Nanobody design against the LWR-salt protein

The target is the LWR-salt protein from Haloferacales: MGLTYVFRVRFYLETAAGVHTDPREFETVVRVTPPEPGESGWMLFRDALWRGEVNDDVYARQLAESWLDVSVVACEFAELRTDEDALDDLREVIAANLDEFNAESVREVLHKYFGSAIHIKSNE

The starting nanobody, numbered sequentially along its chain, is: EVQLVESGGGLVQAGGSLRLFCAASGFTLSNRLTAWLRQAPGKRREWVALILAGGLARYADSVKDRFTISRDNAKNTVSLQMNSLKPEDTAIYFCARATGGFLDLWGQGTQVTVSS

Folding the sequences together gives this model.
Amino acid sequence: MGLTYVFRVRFYLETAAGVHTDPREFETVVRVTPPEPGESGWMLFRDALWRGEVNDDVYARQLAESWLDVSVVACEFAELRTDEDALDDLREVIAANLDEFNAESVREVLHKYFGSAIHIKSNE
Amino acid sequence: EVQLVESGGGLVQAGGSLRLFCAASGFTLSNRLTAWLRQAPGKRREWVALILAGGLARYADSVKDRFTISRDNAKNTVSLQMNSLKPEDTAIYFCARATGGFLDLWGQGTQVTVSS
């Protein structure tokens, strides 16, 4: 699947008392490939996003901690990276489940959760 | 028994290269953050490079573009390729594992000495 959620994550490492590291905070980009439609978690955008941003900082940090197995300071949504075919597949799945989103159109769903953060790769 | 063992240290001329290895036994490295840290005489232990469970790597600014961390899942090892070595890189190099963001397992260290 050509859909990828892109998050920017700041995390830190801890050591035993008396052992100090420098620096202790780090930044990384995490790319998440969503589950296939119908599988648990396929609607990550509904659960985690609102208008192109994380909808709850605590939940977002918990997600990042589950992906990276480190203590997370912040998790921010950067973009949904996709190609046209993968975006069309997402549109079809949203359309088939439109009542799950309390919305009248697929376009409304995409805007509601992703805002302007959908980026279609230019090298299709 | 659960352990990390470093190897590959030694004496090298400035501008030279070394490759360090960190071998894990009693657990699998592929699902863990692994880091290289170093400690020069009279200095605090500092991080050098890390590799996340998913394979993403991060480097200290002082070694960026000169050092490369990599993981060999088949051999259950992490390595540190060190190029363009400087006298300032002289230190004991430690391999460490993180669990939940805490560095909970360390190797004994391997000495790297870069002569001018």

Nothing here is measured: every structure and every effect on binding is a computed prediction.

What do the nanobody mutations R58E in CDR2 and G101P and F102S in CDR3 achieve together?

Prediction: The modelled interface is about as good as before, and the baseline stays. Glu58 trades arginine's hydrogen bond to the target's Glu27 backbone for one to Thr28. Pro101 adds packing against target Tyr12, Glu14 and Ser71, keeping glycine's backbone bond to Glu14 but not that to Asp69. Ser102 gives up phenylalanine's packing on target Glu14, Thr15 and Ala16. Gains and losses may cancel.

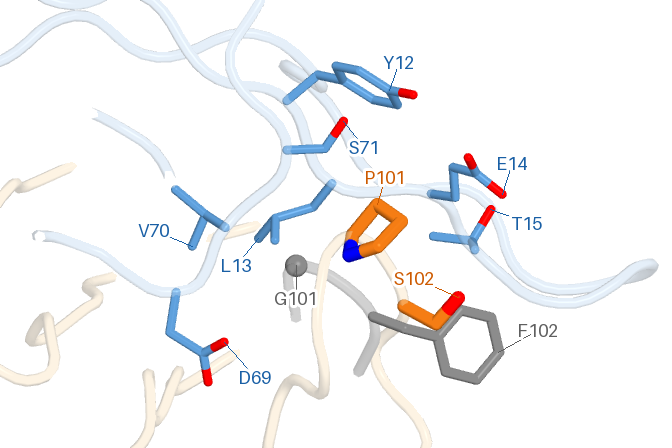
G101P and F102S near target Tyr12, Glu14, Thr15 and Ser71, with old side chains gray, new ones orange and target residues blue. In every panel, a dashed line is a polar contact in that particular model; the discussion ignores those that don't recur across predictions.

How does L50H in CDR2 fare?

Prediction: It is harmful. The nanobody's Leu50 rests against target Phe26, whereas the histidine variant has no reliable placement. A polar ring probably suits this hydrophobic spot less well.

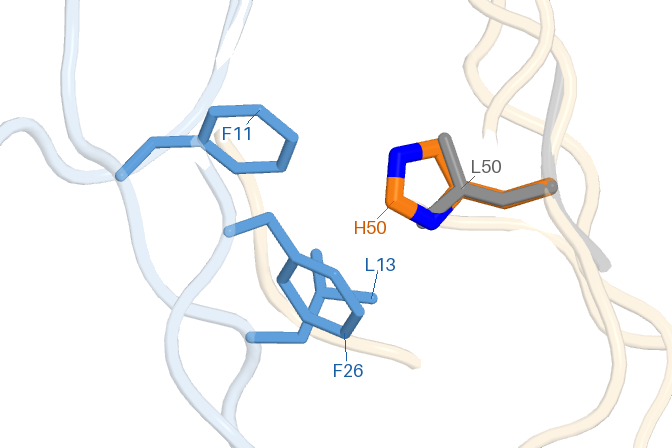
L50H, overlaid on the baseline pose, near target Phe11, Leu13 and Phe26.

What if G101P is paired with A98V in CDR3?

Prediction: The modelled interface deteriorates. Ala98 only grazes target Leu13, and the variant's contacts are uncertain. Since the first round tolerates proline, valine is a suspect, though the accompanying mutations differ.

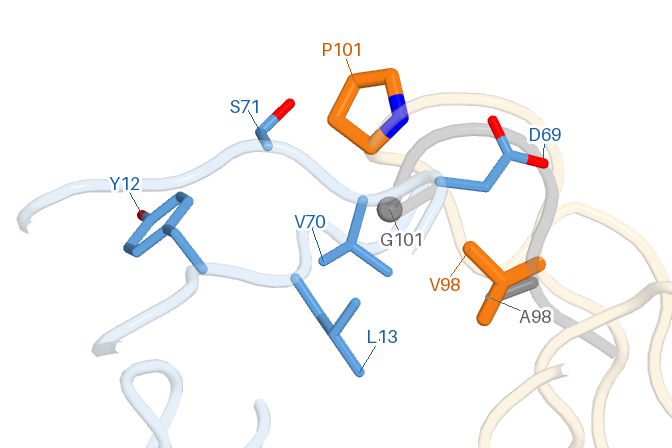
G101P and A98V near target Tyr12, Leu13, Asp69 and Ser71.

What does G101F do alone?

Prediction: It gives a poorer binder, with no dependable pose. Gly101 lies close enough to bond with the backbones of target Glu14 and Asp69, so a large ring may be hard to accommodate.

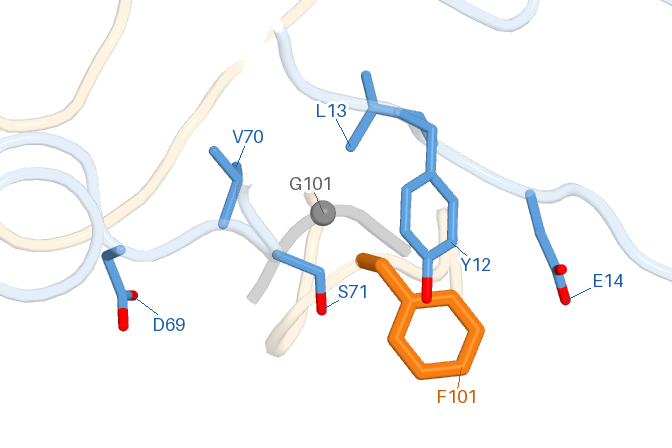
G101F near target Tyr12, Glu14, Asp69 and Ser71.

And G101L?

Prediction: This mutation is harmful too, leaving the binding geometry unresolved. A bulky hydrophobic side chain may disturb the same backbone bonds while offering no hydrogen bond of its own.

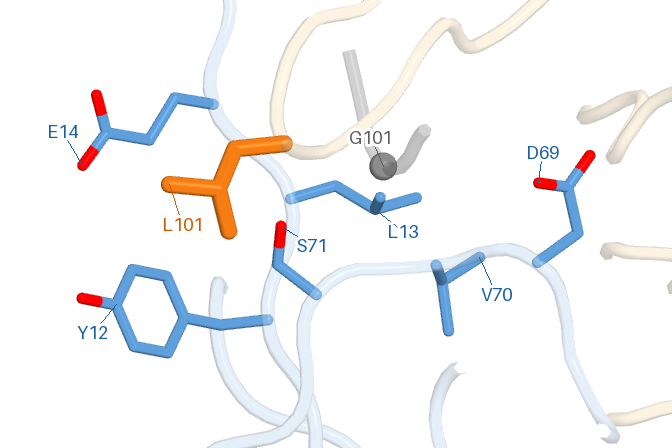
G101L near target Tyr12, Glu14, Asp69 and Ser71.

What comes of L56K in CDR2 with G101D and F102L?

Prediction: The modelled interface deteriorates. In the baseline, Leu56 brushes target Thr28 and Val29, and Phe102 lies against Glu14 through Ala16. The variant cannot be placed with confidence. Asp101 might be repelled by the target's Glu14 and Asp69, but any of the three mutations could be responsible.

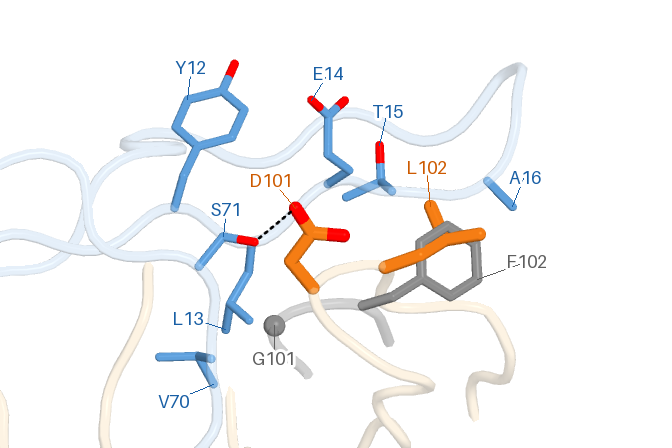
G101D and F102L near target Glu14, Thr15, Ala16 and Ser71.

How does CDR2 respond to L50R, L56M and R58Y?

Prediction: The result is a poorer binder, and its contacts are unclear. Arg50 would bring a charge to target Phe26, while Tyr58 removes the arginine that bonds to target Glu27. Neither change is separated from Met56.

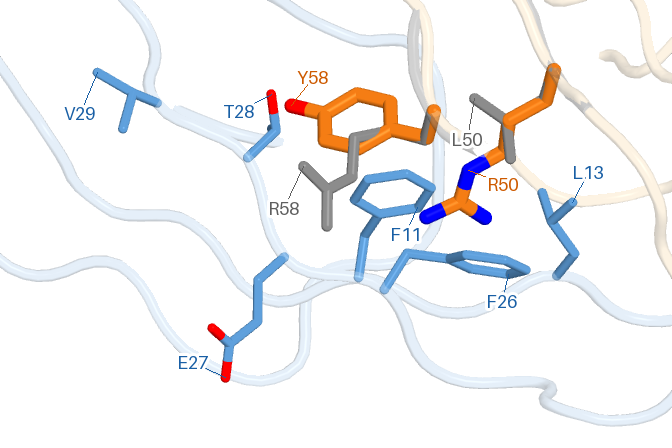
L50R and R58Y, overlaid on the baseline pose, near target Phe11, Phe26, Glu27 and Thr28.

What happens with R58M alone?

Prediction: The modelled interface improves, and this becomes the baseline. In place of arginine's hydrogen bond to the target's Glu27 backbone, Met58 nestles against Phe11, Phe26 and Thr28. A flexible, nonpolar chain seems well suited to this aromatic patch on the target's strands.

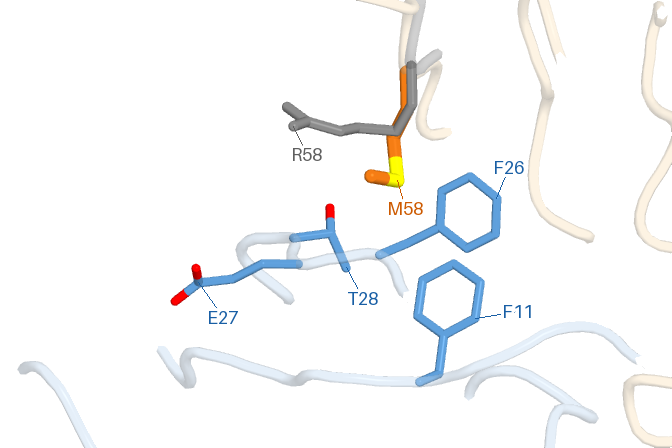
R58M near target Phe11, Phe26, Glu27 and Thr28.

What is the effect of L50Y in CDR2 with G100M and L103K in CDR3?

Prediction: The combination is very harmful, and no trustworthy pose emerges. It alters three contact points at once: Leu50 against target Phe11 and Phe26, Gly100 bonding to Asp69 and Ser71, and Leu103 against Glu14 and Thr15. Added bulk or charge could upset any of them.

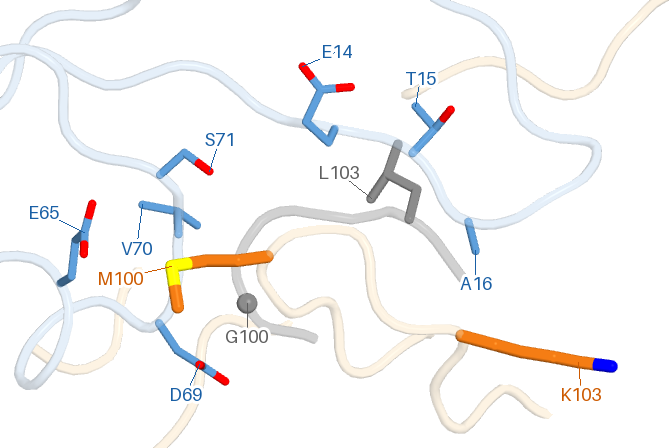
G100M and L103K near target Glu14, Thr15, Asp69 and Ser71.

Where do L52V in CDR2 and G101E lead?

Prediction: They make a poorer binder, despite some new contacts. Val52 packs against target Leu68, which leucine only skims. Glu101 keeps the backbone bond to target Glu14 and bonds to Ser71, but it and Gly100 both lose their bonds to Asp69. The framework also shifts: Leu37 leaves target Thr21, Trp47 moves from Pro23 to Arg24, and Trp106 reaches Thr15. These losses may outweigh the gains.

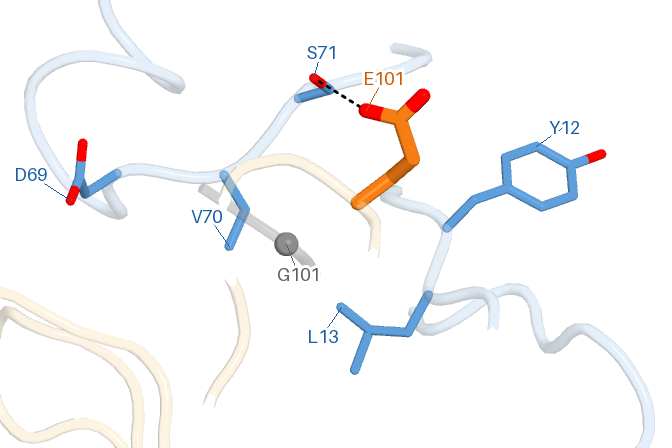
G101E near target Tyr12, Asp69 and Ser71.

What about G101N?

Prediction: It is helpful and joins the baseline. Asn101 keeps the backbone bond to target Glu14, hydrogen-bonds to the backbones of Tyr12 and Ser71, and packs against Ser71. Its own bond to target Asp69 goes, as do Gly100's bonds to Asp69 and Ser71. A small, neutral amide can both donate and accept hydrogen bonds, which plausibly suits this exposed backbone better than phenylalanine or leucine does.

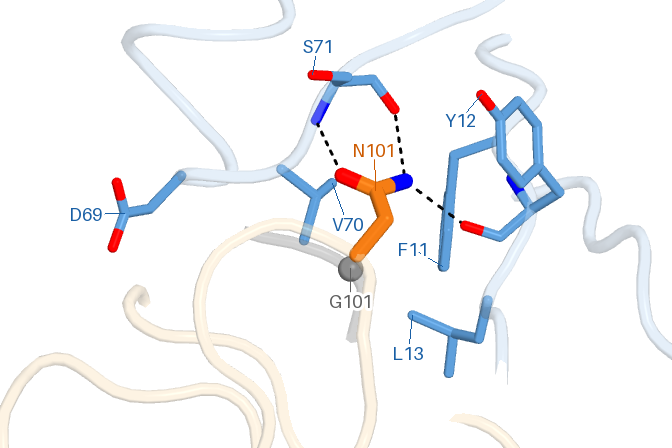
G101N near target Tyr12, Asp69 and Ser71.

What do A53H in CDR2 and L103Y in CDR3 bring?

Prediction: The pair yields a better binder and is carried forward. His53 leans on target Asp69, which alanine hardly reaches. Tyr103 retains leucine's contact with target Thr15 and backbone bond to Glu14, while extending to Leu13 and Thr21. Framework Trp106 also meets target Thr21. Both new rings appear to fill unused space, so the credit cannot be divided.

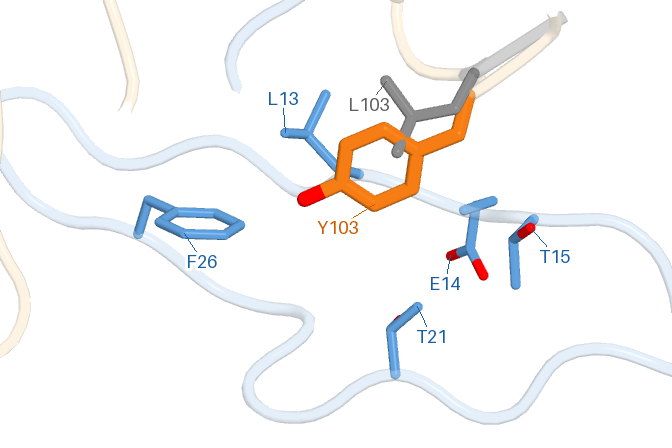
L103Y near target Leu13, Glu14, Thr15 and Thr21.

How do T34I in CDR1 and T99M and F102I in CDR3 play out?

Prediction: The modelled interface improves, and all three enter the baseline. Positions 34 and 99 make no lasting target contact before or after, and Ile102 keeps target Glu14 and Thr15 but loses Ala16. These contacts do not explain the gain. It may be indirect, since framework Arg44 gains a salt bridge to target Asp22, Leu52 packs against target Phe11, and His53 against target Leu68.

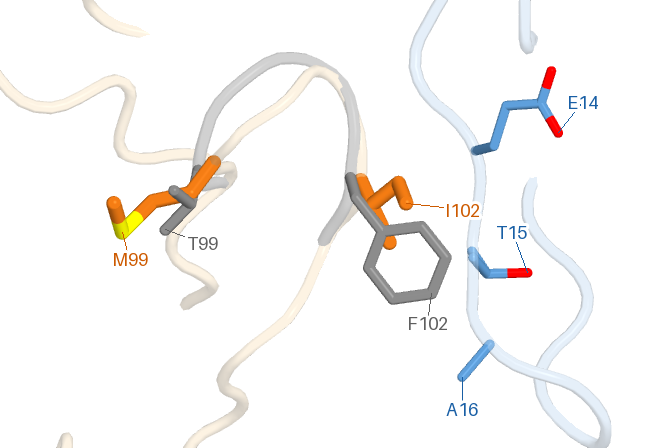
F102I and T99M near target Glu14, Thr15 and Ala16.

What follows from N31S and L33E in CDR1 with N101I?

Prediction: This is a much poorer binder, with no convincing placement. Asn31 has only a glancing contact with target Asp69, but Glu33 puts a charge where leucine meets target Leu13, and Ile101 cannot make asparagine's side-chain hydrogen bonds. Either of those could be costly.

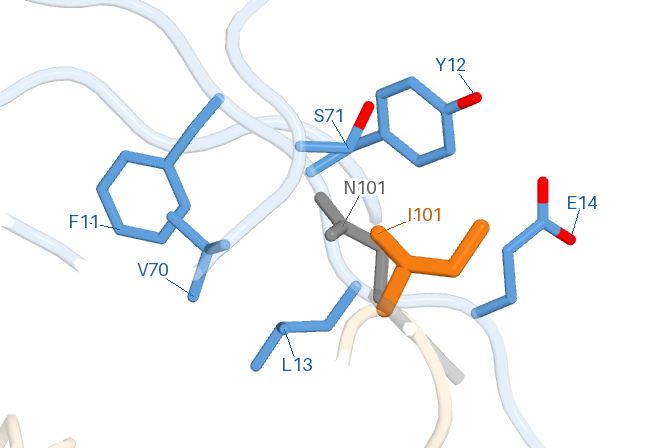
N101I near target Tyr12, Glu14 and Ser71.

What if H53A and N101G restore two starting residues?

Prediction: The modelled interface deteriorates. Ala53 loses target Asp69 and scarcely reaches Leu68, while Gly101 keeps only the backbone bond to target Glu14. The nanobody's Arg44 and Leu52 also lose their packing on target Asp22 and Phe11, respectively. This supports keeping His53 and Asn101 without separating their contributions.

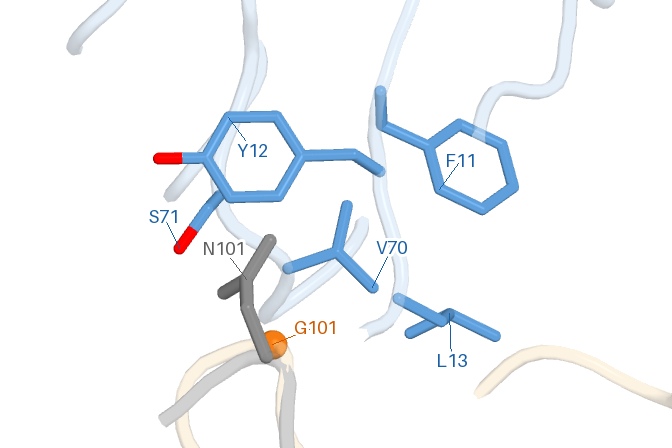
N101G near target Tyr12, Val70 and Ser71.

What does Y103D do?

Prediction: It is very harmful, and the variant's position on the target is uncertain. Tyr103 spans target Leu13, Thr15 and Thr21. Short, charged aspartate probably cannot cover that surface and may be repelled by target Glu14.

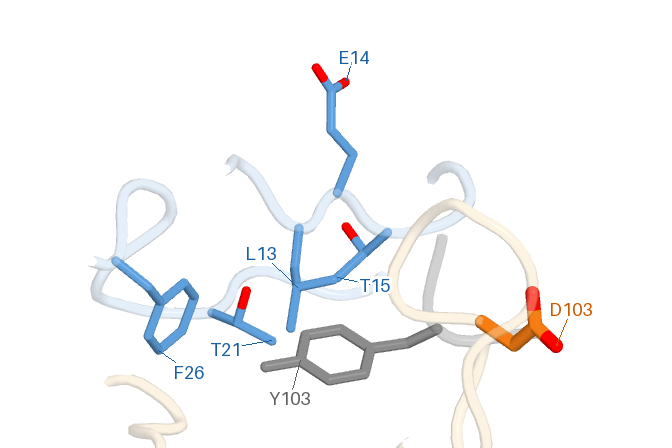
Y103D, overlaid on the baseline pose, near target Leu13, Glu14, Thr15 and Thr21.

How does N101Y compare with the baseline?

Prediction: It is a poorer binder. Tyr101 holds the backbone bond to target Glu14 but loses those to Tyr12 and Ser71, and Trp106 leaves target Val19. New packing by Leu33, Leu50 and Ala98, on target Val70, Phe11 and Leu13 respectively, apparently fails to compensate.

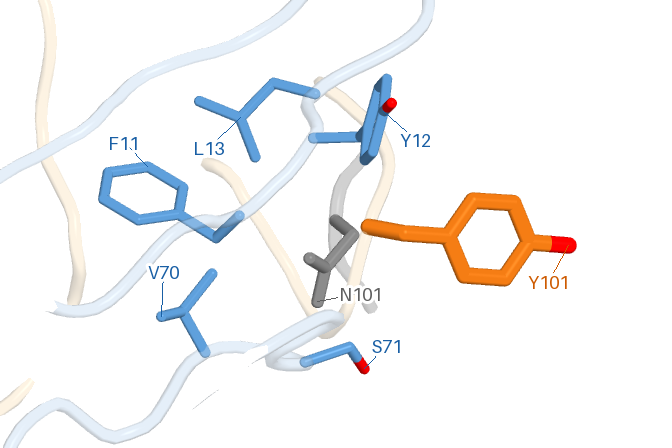
N101Y near target Tyr12, Val70 and Ser71.

The best design carries T34I, A53H, R58M, T99M, G101N, F102I and L103Y. It has a confidently modelled interface and is a far better predicted binder than the start.

Its sequence is: EVQLVESGGGLVQAGGSLRLFCAASGFTLSNRLIAWLRQAPGKRREWVALILHGGLAMYADSVKDRFTISRDNAKNTVSLQMNSLKPEDTAIYFCARAMGNIYDLWGQGTQVTVSS

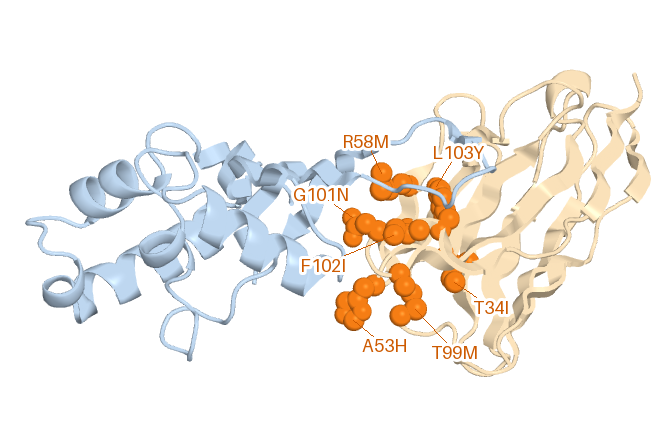
The whole final complex, with the target pale blue, the nanobody pale orange and the side chains that differ from the start as orange spheres.

What does this target want from a binder?

The predictions favor nonpolar side chains over the target's Phe11, Phe26 and Thr28: methionine at nanobody position 58, with leucines at 50 and 52. In CDR3, they favor backbone bonds to target Glu14, a small neutral amide at 101 to bridge Tyr12 and Ser71, and a broad side chain such as tyrosine at 103 to cover Leu13, Thr15 and Thr21. Support comes from Leu33 on target Leu13, His53 on Leu68 and Asp69, and Ile102 on Glu14 and Thr15. The framework's Leu37, Arg44, Arg45, Trp47 and Trp106 hold the target from Val19 to Pro23.

The predictions argue against histidine at 50, phenylalanine, leucine or tyrosine at 101, and aspartate at 103. Charges at 33, 50 and 101 also look unfavorable, although they are tested only alongside other mutations.